The target is UPF0134 protein MPN_145 from Mycoplasma pneumoniae.

Target sequence: MSYSPSLKEIIAILQKYTSKNYQSNCKTRPDGKLELSLNGVFEEIVKTPGKTRYVTHKQLDQKLKDFKQDLMVELHDTFATKTDLKESEARINQKLEALIQIVMVQGEQIKVHGEQINKLTQAVEKQGEKIEAQGQQIQKVNETLNFVVESLGSIHKRLDSMEGRLDSMENRLDKLESK

Starting minibinder, the first reference: DDDDEEVEAIMMVVTEYVQLVVVMVLNGDYSEERLEKVRKLRRFLRKHLTPDQLKEVGEIIRMVLRFPPFR

Predicted starting complex, target first:
Amino acid sequence: MSYSPSLKEIIAILQKYTSKNYQSNCKTRPDGKLELSLNGVFEEIVKTPGKTRYVTHKQLDQKLKDFKQDLMVELHDTFATKTDLKESEARINQKLEALIQIVMVQGEQIKVHGEQINKLTQAVEKQGEKIEAQGQQIQKVNETLNFVVESLGSIHKRLDSMEGRLDSMENRLDKLESK
Amino acid sequence: DDDDEEVEAIMMVVTEYVQLVVVMVLNGDYSEERLEKVRKLRRFLRKHLTPDQLKEVGEIIRMVLRFPPFR
């Protein structure tokens, strides 16, 4: 509760540097904290082709210096600097260090996941090669099976013919013996 | 003039990044949504800013957070 006016004032100052078409909305949460919308200027900028080409660092250096200077003046005008800022600075540095560590740890996790994805991609490629080789072996087996089936068919016809010839010989023998 | 538009777009992203980090630190709100947005904004800024310029953005964030009193 006691920190809400200062946060609103800081956000109001920062909003002066945001395009009026993309100003963020602040909402009061049920716990009394302010919430800044996640939908902002960035999403519009990345959707516009050609707006984010590389620019010279000299132009950006001047803009960053101007931003910092203008912001410093407004913060001093709004919040009158006190000589005993050490405790506040220590708490801010601790919180900022915690955020930095979270972002850095997650960045390292993304790098590790990228390495794991690369290893998985290689394994999938090797498995694809094995599947292709197995497919070729299956094709060869199928060709052999077709030959075996044809050979069995041929053998079957020969056996049928031999059976017919044996039946004929048996009939001829029967006639000779009765006689 | 084309350079001016590109510089302005980059500076608008700088401002959004500063706003988001300041709000997250002051609220103590490190939800995955907000962390993912910070990563996206930082990735964009790393592409368009030199390391020294990105460090300057960090100094701007620290400057804003030094101003009093929010505890």
């Amino acid at each position: 509760m006691s920190y809400s006016p200062s946060l609103k004032e800081i956000i109001a100052i920062l909003q002066k540097y945001t395009s009026k078409n993309y100003q963020s909305n602040c909402k009061t949460r049920p716990d009394g904290k302010l919430e800044l919308s996640l939908n902002g200027v960035f999403e519009e900028i990345v959707k516009t082709p050609g707006k984010t080409r590389y620019v010279t660092h000299k132009q950006l250096d001047q803009k960053l210096k101007d931003f910092k200077q203008d912001l410093m003046v407004e913060l001093h005008d709004t919040f009158a600097t006190k000589t005993d800022l050490k405790e506040s600075e220590a708490r801010i540095n601790q919180k900022l260090e915690a955020l930095i560590q979270i972002v850095m740890v997650q960045g390292e996790q993304i790098k590790v996941h990228g390495e794991q994805i690369n290893k998985l991609t290689q394994a999938v490629e090797k498995q694809g090669e094995k599947i292709e080789a197995q497919g070729q072996q299956i094709q060869k087996v199928n060709e052999t099976l077709n030959f075996v089936v044809e050979s069995l068919g041929s053998i079957h016809k020969r056996l049928d013919s031999m059976e017919g010839r044996l039946d004929s010989m048996e009939n001829r023998l029967d006639k000779l013996e009765s006689k | 003039d084309d350079d001016d538009e590109e510089v302005e777009a980059i500076m608008m992203v700088v401002t959004e990044y500063v706003q988001l980090v300041v709000v997250m630190v002051l609220n103590g709100d490190y939800s995955e949504e907000r962390l993912e947005k910070v990563r996206k904004l930082r990735r964009f800024l790393r592409k368009h800013l030199t390391p020294d310029q990105l460090k300057e953005v960090g100094e701007i964030i620290r400057m804003v957070l030094r101003f009093p009193p929010f505890r």

All structures and changes in binding described here are computed by a model, not measured.

What does Glu16Asn do? In the binder's first helix, Glu16 touches target Gly40, hydrogen-bonds to the backbone of target Val41 and Phe42, and lies near target Glu43.

Prediction: Binding is stronger, and this mutant becomes the reference. Asn16 hydrogen-bonds to the backbone of target Tyr22 and rests against target Leu38 and Phe42. The neutral amide probably relieves repulsion from Glu43 while still offering a polar partner to the backbone.

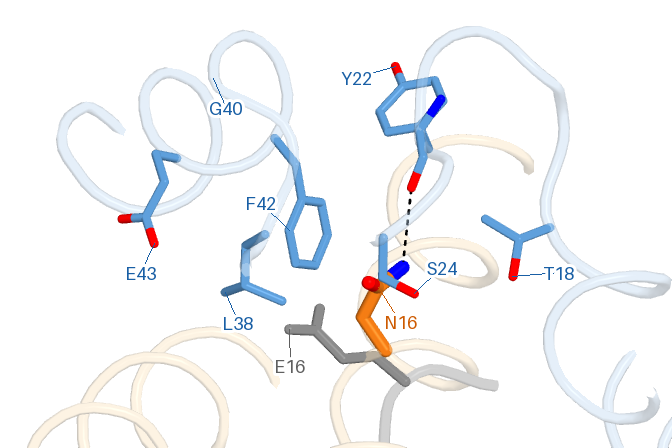
Glu16Asn, with the old side chain gray, the new one orange and target residues blue, including Tyr22, Leu38, Phe42 and Glu43. The close-ups each come from a single predicted structure, whose polar contacts are dashed; the text goes by what most predictions agree on, which may be fewer bonds.

How does Asn27Tyr + Val64Leu fare? Binder Asn27, in the first helix, hydrogen-bonds with target strand residues Lys33 and Leu34, while Val64, in the third helix, touches target Leu71.

Prediction: Binding is far weaker, so the reference stays. The binder shifts, with Tyr27 against target Leu7 and Ile11 and Leu64 against target Leu75. Losing the hydrogen bonds to the strand is a plausible cause, though the two mutations cannot be judged separately.

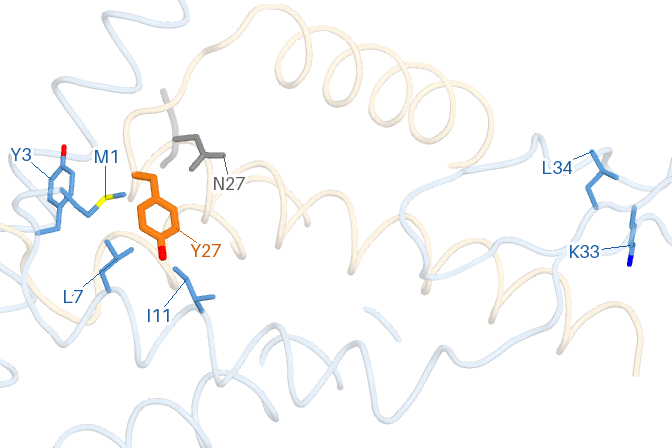
Asn27Tyr among target Leu7, Ile11, Lys33 and Leu34.

What happens with Gln19Met? Gln19, in the binder's first helix, lies against target Ile11 and Leu14 and hydrogen-bonds to target Thr18 and Ser24.

Prediction: The model gives weaker binding, and the mutation is dropped. Met19 touches target Leu14, Gln15, Thr18 and Cys26, and the binder moves. Methionine cannot replace the amide's hydrogen bonds, which suggests that this partly polar site needs more than hydrophobic contact.

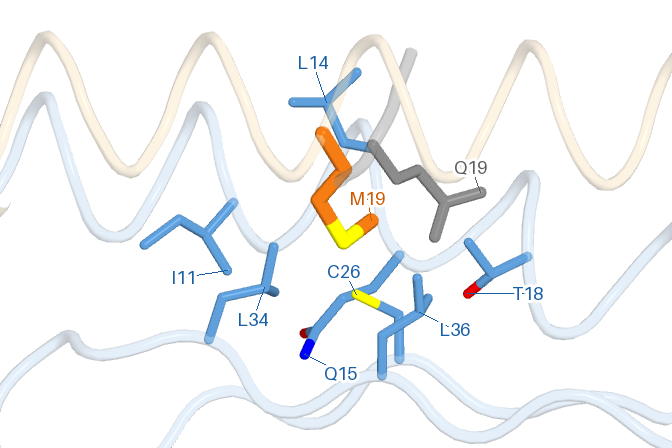
Gln19Met with target Ile11, Leu14, Gln15, Thr18 and Cys26.

And Thr15Ile, one turn earlier? Binder Thr15 contacts the rings of target Tyr17 and Phe67 and hydrogen-bonds to target Thr18.

Prediction: Binding comes out stronger, and Thr15Ile joins Glu16Asn in the reference. Ile15 keeps both aromatic neighbors and packs against Thr18, although binder positions 15 and 19 both lose their hydrogen bonds to that residue. A larger nonpolar side chain probably suits the rings well enough to outweigh the loss.

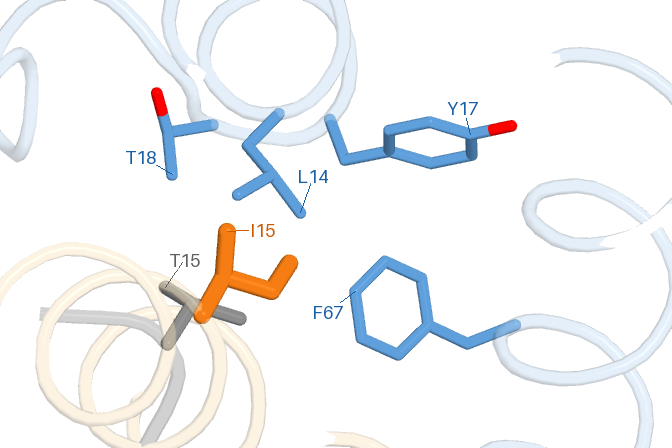
Thr15Ile beside target Leu14, Tyr17, Thr18 and Phe67.

What comes of His48Arg + Phe67Tyr? His48 ends the binder's second helix and touches target Gly50. Binder Phe67, in the tail loop, meets target Met72, Leu75, His76 and Leu85.

Prediction: Binding is about the same, and neither mutation is kept. Arg48 only grazes the target, while Tyr67 holds on to Leu75 and His76. The retained ring may preserve the useful part of the tail's packing.

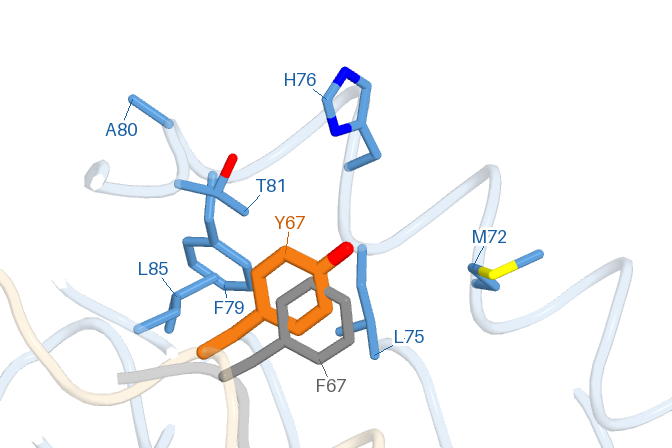
Binder Phe67Tyr with target Met72, Leu75, His76 and Leu85.

What is the effect of Asp3Gly + Leu26Tyr? Both lie in the binder's first helix. Asp3 has no lasting target contact, while Leu26 touches target Leu7 and hydrogen-bonds through its backbone to target Lys95.

Prediction: Computed binding hardly changes, leaving the reference in place. Gly3 has no steady partner either, and Tyr26 still meets Leu7. The binder's tail gains contact with Leu7 but loses target Met72 and Leu85, so the changes may cancel.

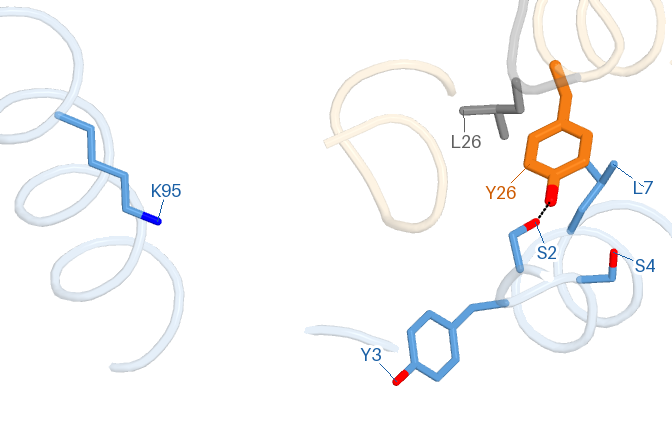
Leu26Tyr near target Tyr3, Leu7 and Lys95.

What about Leu49Met? Leu49 sits in the loop between the binder's second and third helices, against target Leu60.

Prediction: Binding is essentially unchanged, and leucine stays. Met49 reaches target Leu64 as well as Leu60, but either hydrophobic side chain appears adequate for this patch.

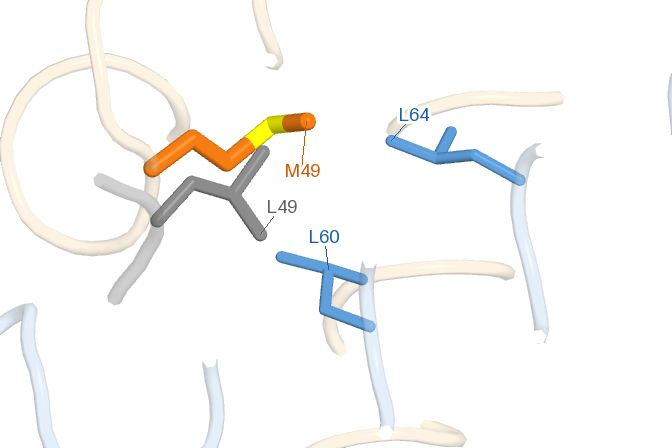
Leu49Met beside target Leu60 and Leu64.

How does Leu65Ala compare? Leu65, in the binder's third helix, rests on target Ile92 and Leu96.

Prediction: Expected binding stays level, and the reference is retained. Ala65 touches only Ile92, while binder Ile61 picks up Leu96. That neighbor may compensate for the shorter side chain.

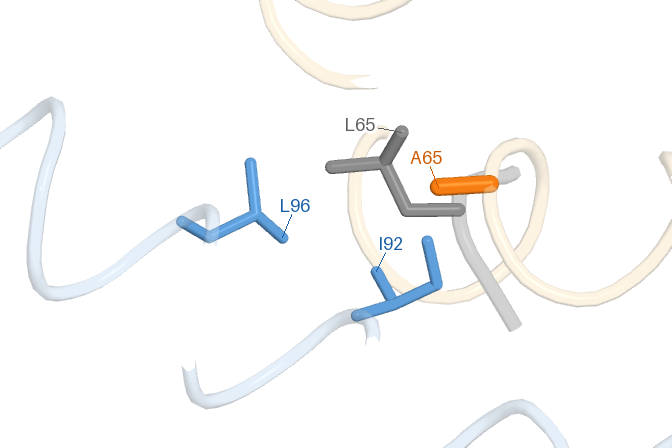
Leu65Ala with target Ile92 and Leu96.

What follows from Phe70Gln? Phe70, near the tip of the binder's tail, has no steady partner on the target.

Prediction: Binding weakens, so phenylalanine remains. Gln70 touches target Ser4 and forms a backbone-to-backbone hydrogen bond with target Pro5. Elsewhere, binder Val64 loses target Leu71 and binder Phe67 loses target Met72, but those losses also occur in neutral mutants. The contacts do not readily explain this result.

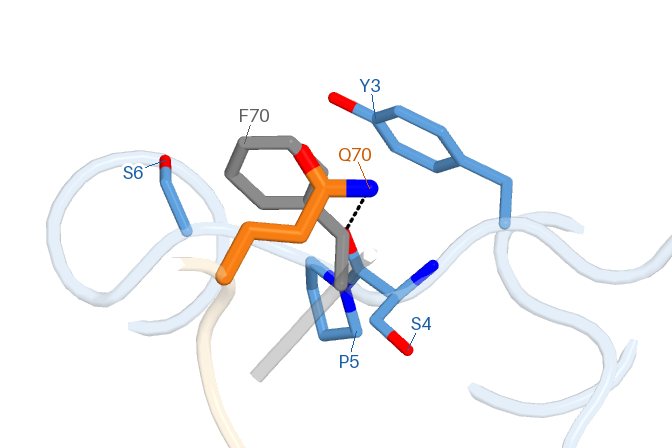
Phe70Gln alongside target Tyr3, Ser4, Pro5 and Ser6.

What does Phe44Trp + Ile60Tyr do? Binder Phe44, in the second helix, touches target Ile45. Binder Ile60, in the third, lies against target Phe67 and Lys68.

Prediction: The pair gives weaker binding and is set aside. Both new residues keep the old partners and add hydrogen bonds to the target backbone, Trp44 at Ile45 and Tyr60 at Leu64. However, binder Glu59 loses its salt bridge to target Lys68, and binder Val18 loses target Leu14. The larger rings may disturb the surrounding fit, though either could be responsible.

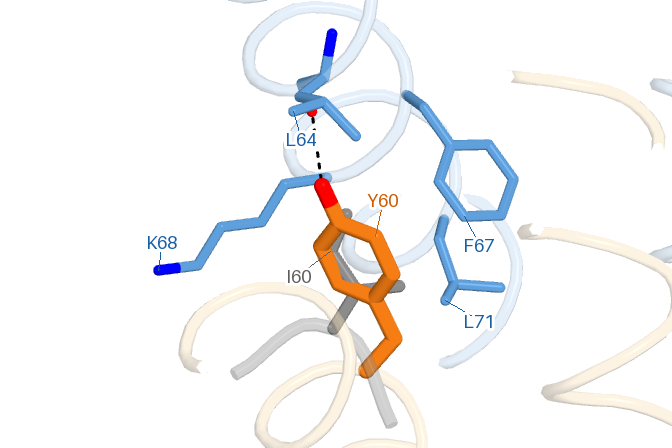
Ile60Tyr among target Leu64, Phe67, Lys68 and Leu71.

How does Glu59Arg + Phe67Ser turn out? Glu59, in the binder's third helix, forms a salt bridge with target Lys68, and binder Phe67 contacts target Met72, Leu75, His76 and Leu85.

Prediction: Modelled binding is weaker, and the reference stands. Arg59 makes only glancing contact with Lys68, as does Ser67 with Leu75. An attractive charge pair becomes a like-charged one and the ring's packing disappears, so either change or both could account for the loss.

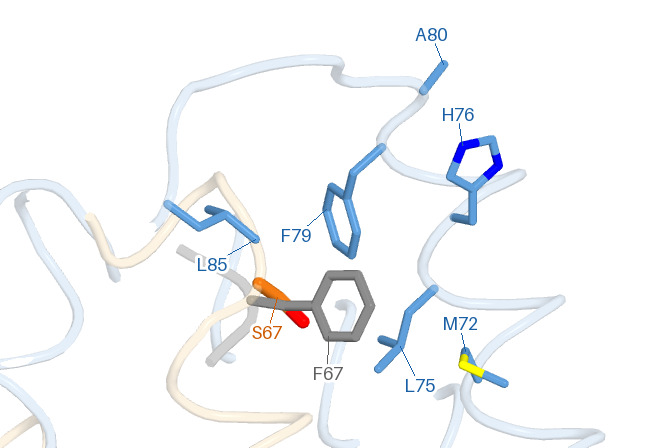
Binder Phe67Ser near target Met72, Leu75, His76 and Leu85.

What happens with Asn27Ala + Phe67Tyr? Binder Asn27 touches target Lys33 and hydrogen-bonds to the backbone of target Leu34. Binder Phe67 occupies the patch around target Leu75 and His76.

Prediction: Binding is weaker, and neither mutation carries forward. Ala27 just brushes target Leu7, while Tyr67 meets target Leu75, His76 and Phe79 and hydrogen-bonds to the His76 backbone. The binder shifts, and its Asn16 and Gln19 lose their hydrogen bonds. Since Phe67Tyr is tolerated in another pairing, and both mutants lacking Asn27 move and lose ground, removing that asparagine is the likelier cause.

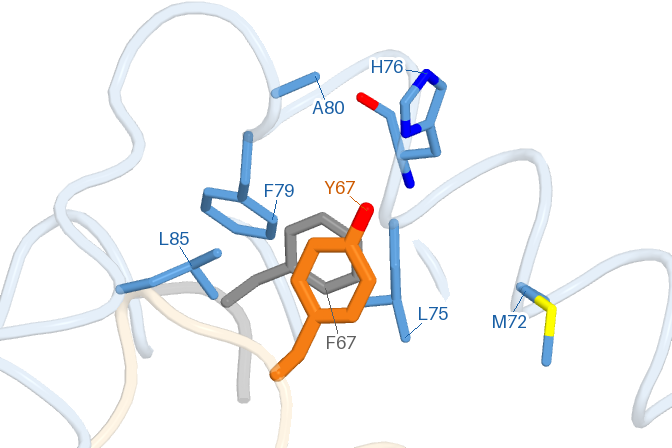
Binder Phe67Tyr with target Leu75, His76 and Phe79.

What is the effect of Ala9Arg + Met12Asn? In the binder's first helix, Ala9 scarcely reaches target Tyr22, and Met12 lies against target Thr18, Ser19 and Tyr22.

Prediction: Binding is stronger, and both mutations enter the reference. Arg9 packs against Tyr22 and hydrogen-bonds to the backbone of target Ile45. Asn12 keeps contact with Tyr22 and hydrogen-bonds to both the backbone and side chain of Ser19. Arginine's reach and asparagine's amide probably satisfy polar groups that the old side chains cannot, but their separate contributions are unknown.

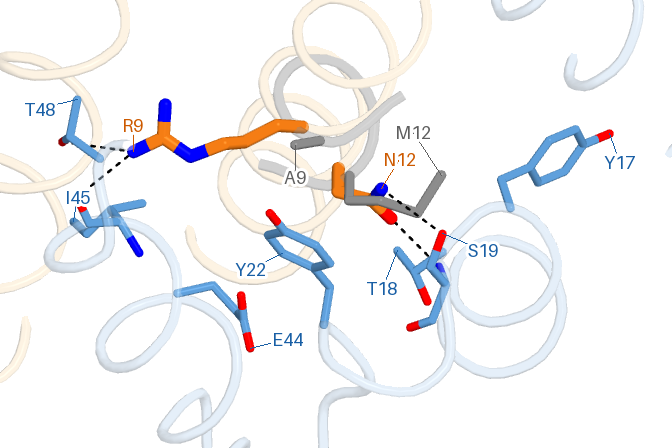
Ala9Arg + Met12Asn with target Thr18, Ser19, Tyr22 and Ile45.

How does Gln19Met + Phe67Leu fare? Binder Gln19 now touches target Ile11 and Leu14 and hydrogen-bonds to target Ser24, while binder Phe67 rests on target Leu75 and His76.

Prediction: Weaker binding is expected, so the pair is discarded. Met19 contacts target Ile11, Leu14 and Gln15 without the Ser24 bond, and Leu67 meets target Ile10 and Leu75. The result agrees with Gln19Met alone and again points to the missing amide, though losing the ring may also matter.

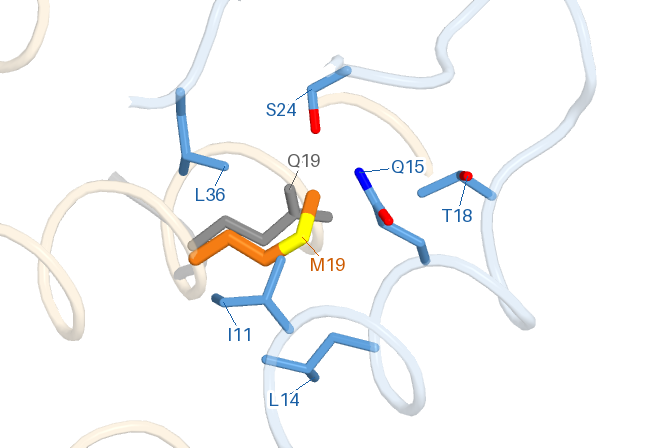
Gln19Met among target Ile11, Leu14, Gln15 and Ser24.

What does Leu49Met do in the current reference? Binder Leu49 still contacts target Leu60 from its loop.

Prediction: There is no appreciable change in binding, and the mutation is not adopted. Met49 again spans target Leu60 and Leu64, and the extra reach seems to add little.

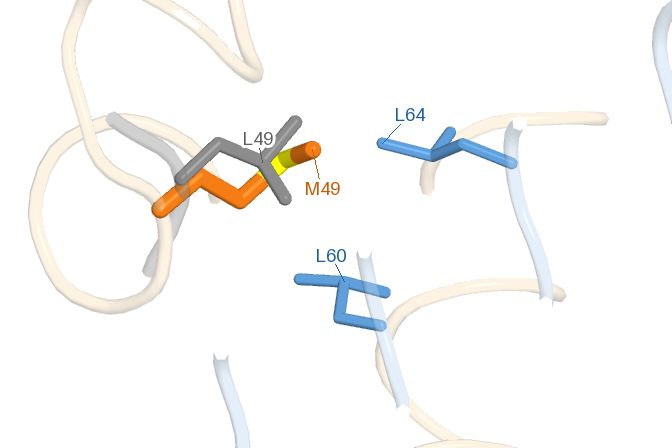
Leu49Met with target Leu60 and Leu64.

And Lys47Glu + Leu49Met? Lys47, in the binder's second helix, makes no consistent target contact, while binder Leu49 touches target Leu60.

Prediction: Binding remains about the same, and the reference is kept. Glu47 hydrogen-bonds through its backbone to target Arg53, an interaction that does not require its new charge, and Met49 adds target Leu64. Binder Glu59 loses its salt bridge to target Lys68, possibly offsetting any small gain.

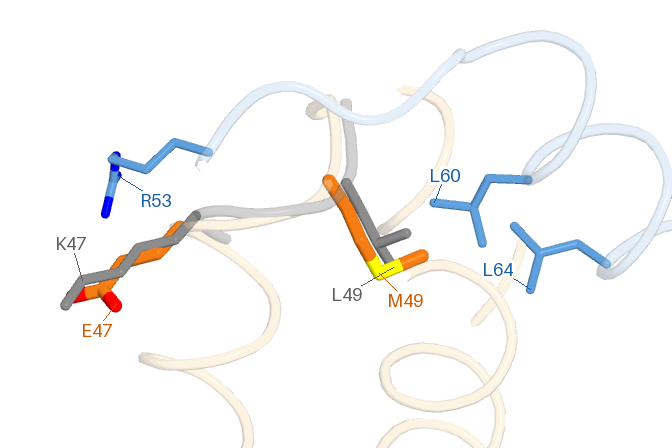
Lys47Glu + Leu49Met near target Arg53, Leu60 and Leu64.

Which design is best overall? It carries Ala9Arg + Met12Asn + Thr15Ile + Glu16Asn, all in the first helix. Its predicted binding is far stronger than that of the starting design, and its interface is modelled with confidence.

Final sequence: DDDDEEVERIMNVVINYVQLVVVMVLNGDYSEERLEKVRKLRRFLRKHLTPDQLKEVGEIIRMVLRFPPFR

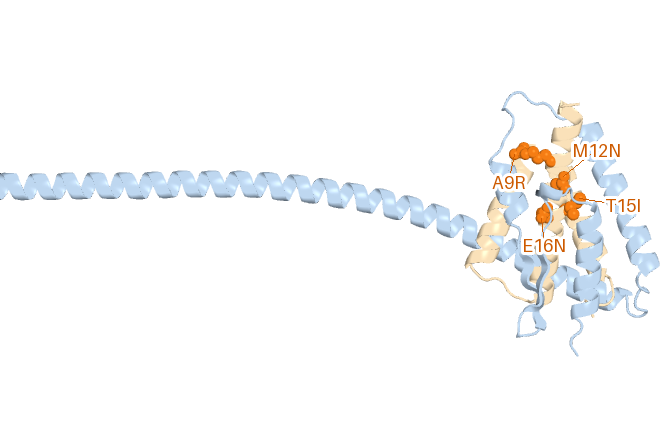
The whole final complex, with the target pale blue, the binder pale orange and the side chains that differ from the start as orange spheres.

What does this target want from a binder? The predictions favor a first helix that combines hydrogen bonding with nonpolar packing. They prefer a neutral amide at binder position 16 for the backbone of target Tyr22, isoleucine at 15 against target Tyr17 and Phe67, and Arg9 together with Asn12 for target Ser19, Tyr22 and Ile45. They also favor keeping Gln19 for target Ser24 and, judging only from paired mutations, Asn27 for the target strand at Lys33 and Leu34.

Elsewhere, the modelled interface uses hydrophobic binder residues such as Met11, Leu49, Ile60 and Met63 along the target helix from Leu60 to Met72, with binder Glu56 and Glu59 paired to target Lys68. An aromatic ring looks safest at binder position 67, while methionine at 49 and alanine at 65 are tolerated without gain.

The predictions argue against an acid at binder position 16, methionine at 19 and glutamine at 70. With less certainty, because the mutations come in pairs, they also disfavor replacing Asn27, enlarging positions 44 and 60 together, and reversing the charge at 59 while removing the ring at 67.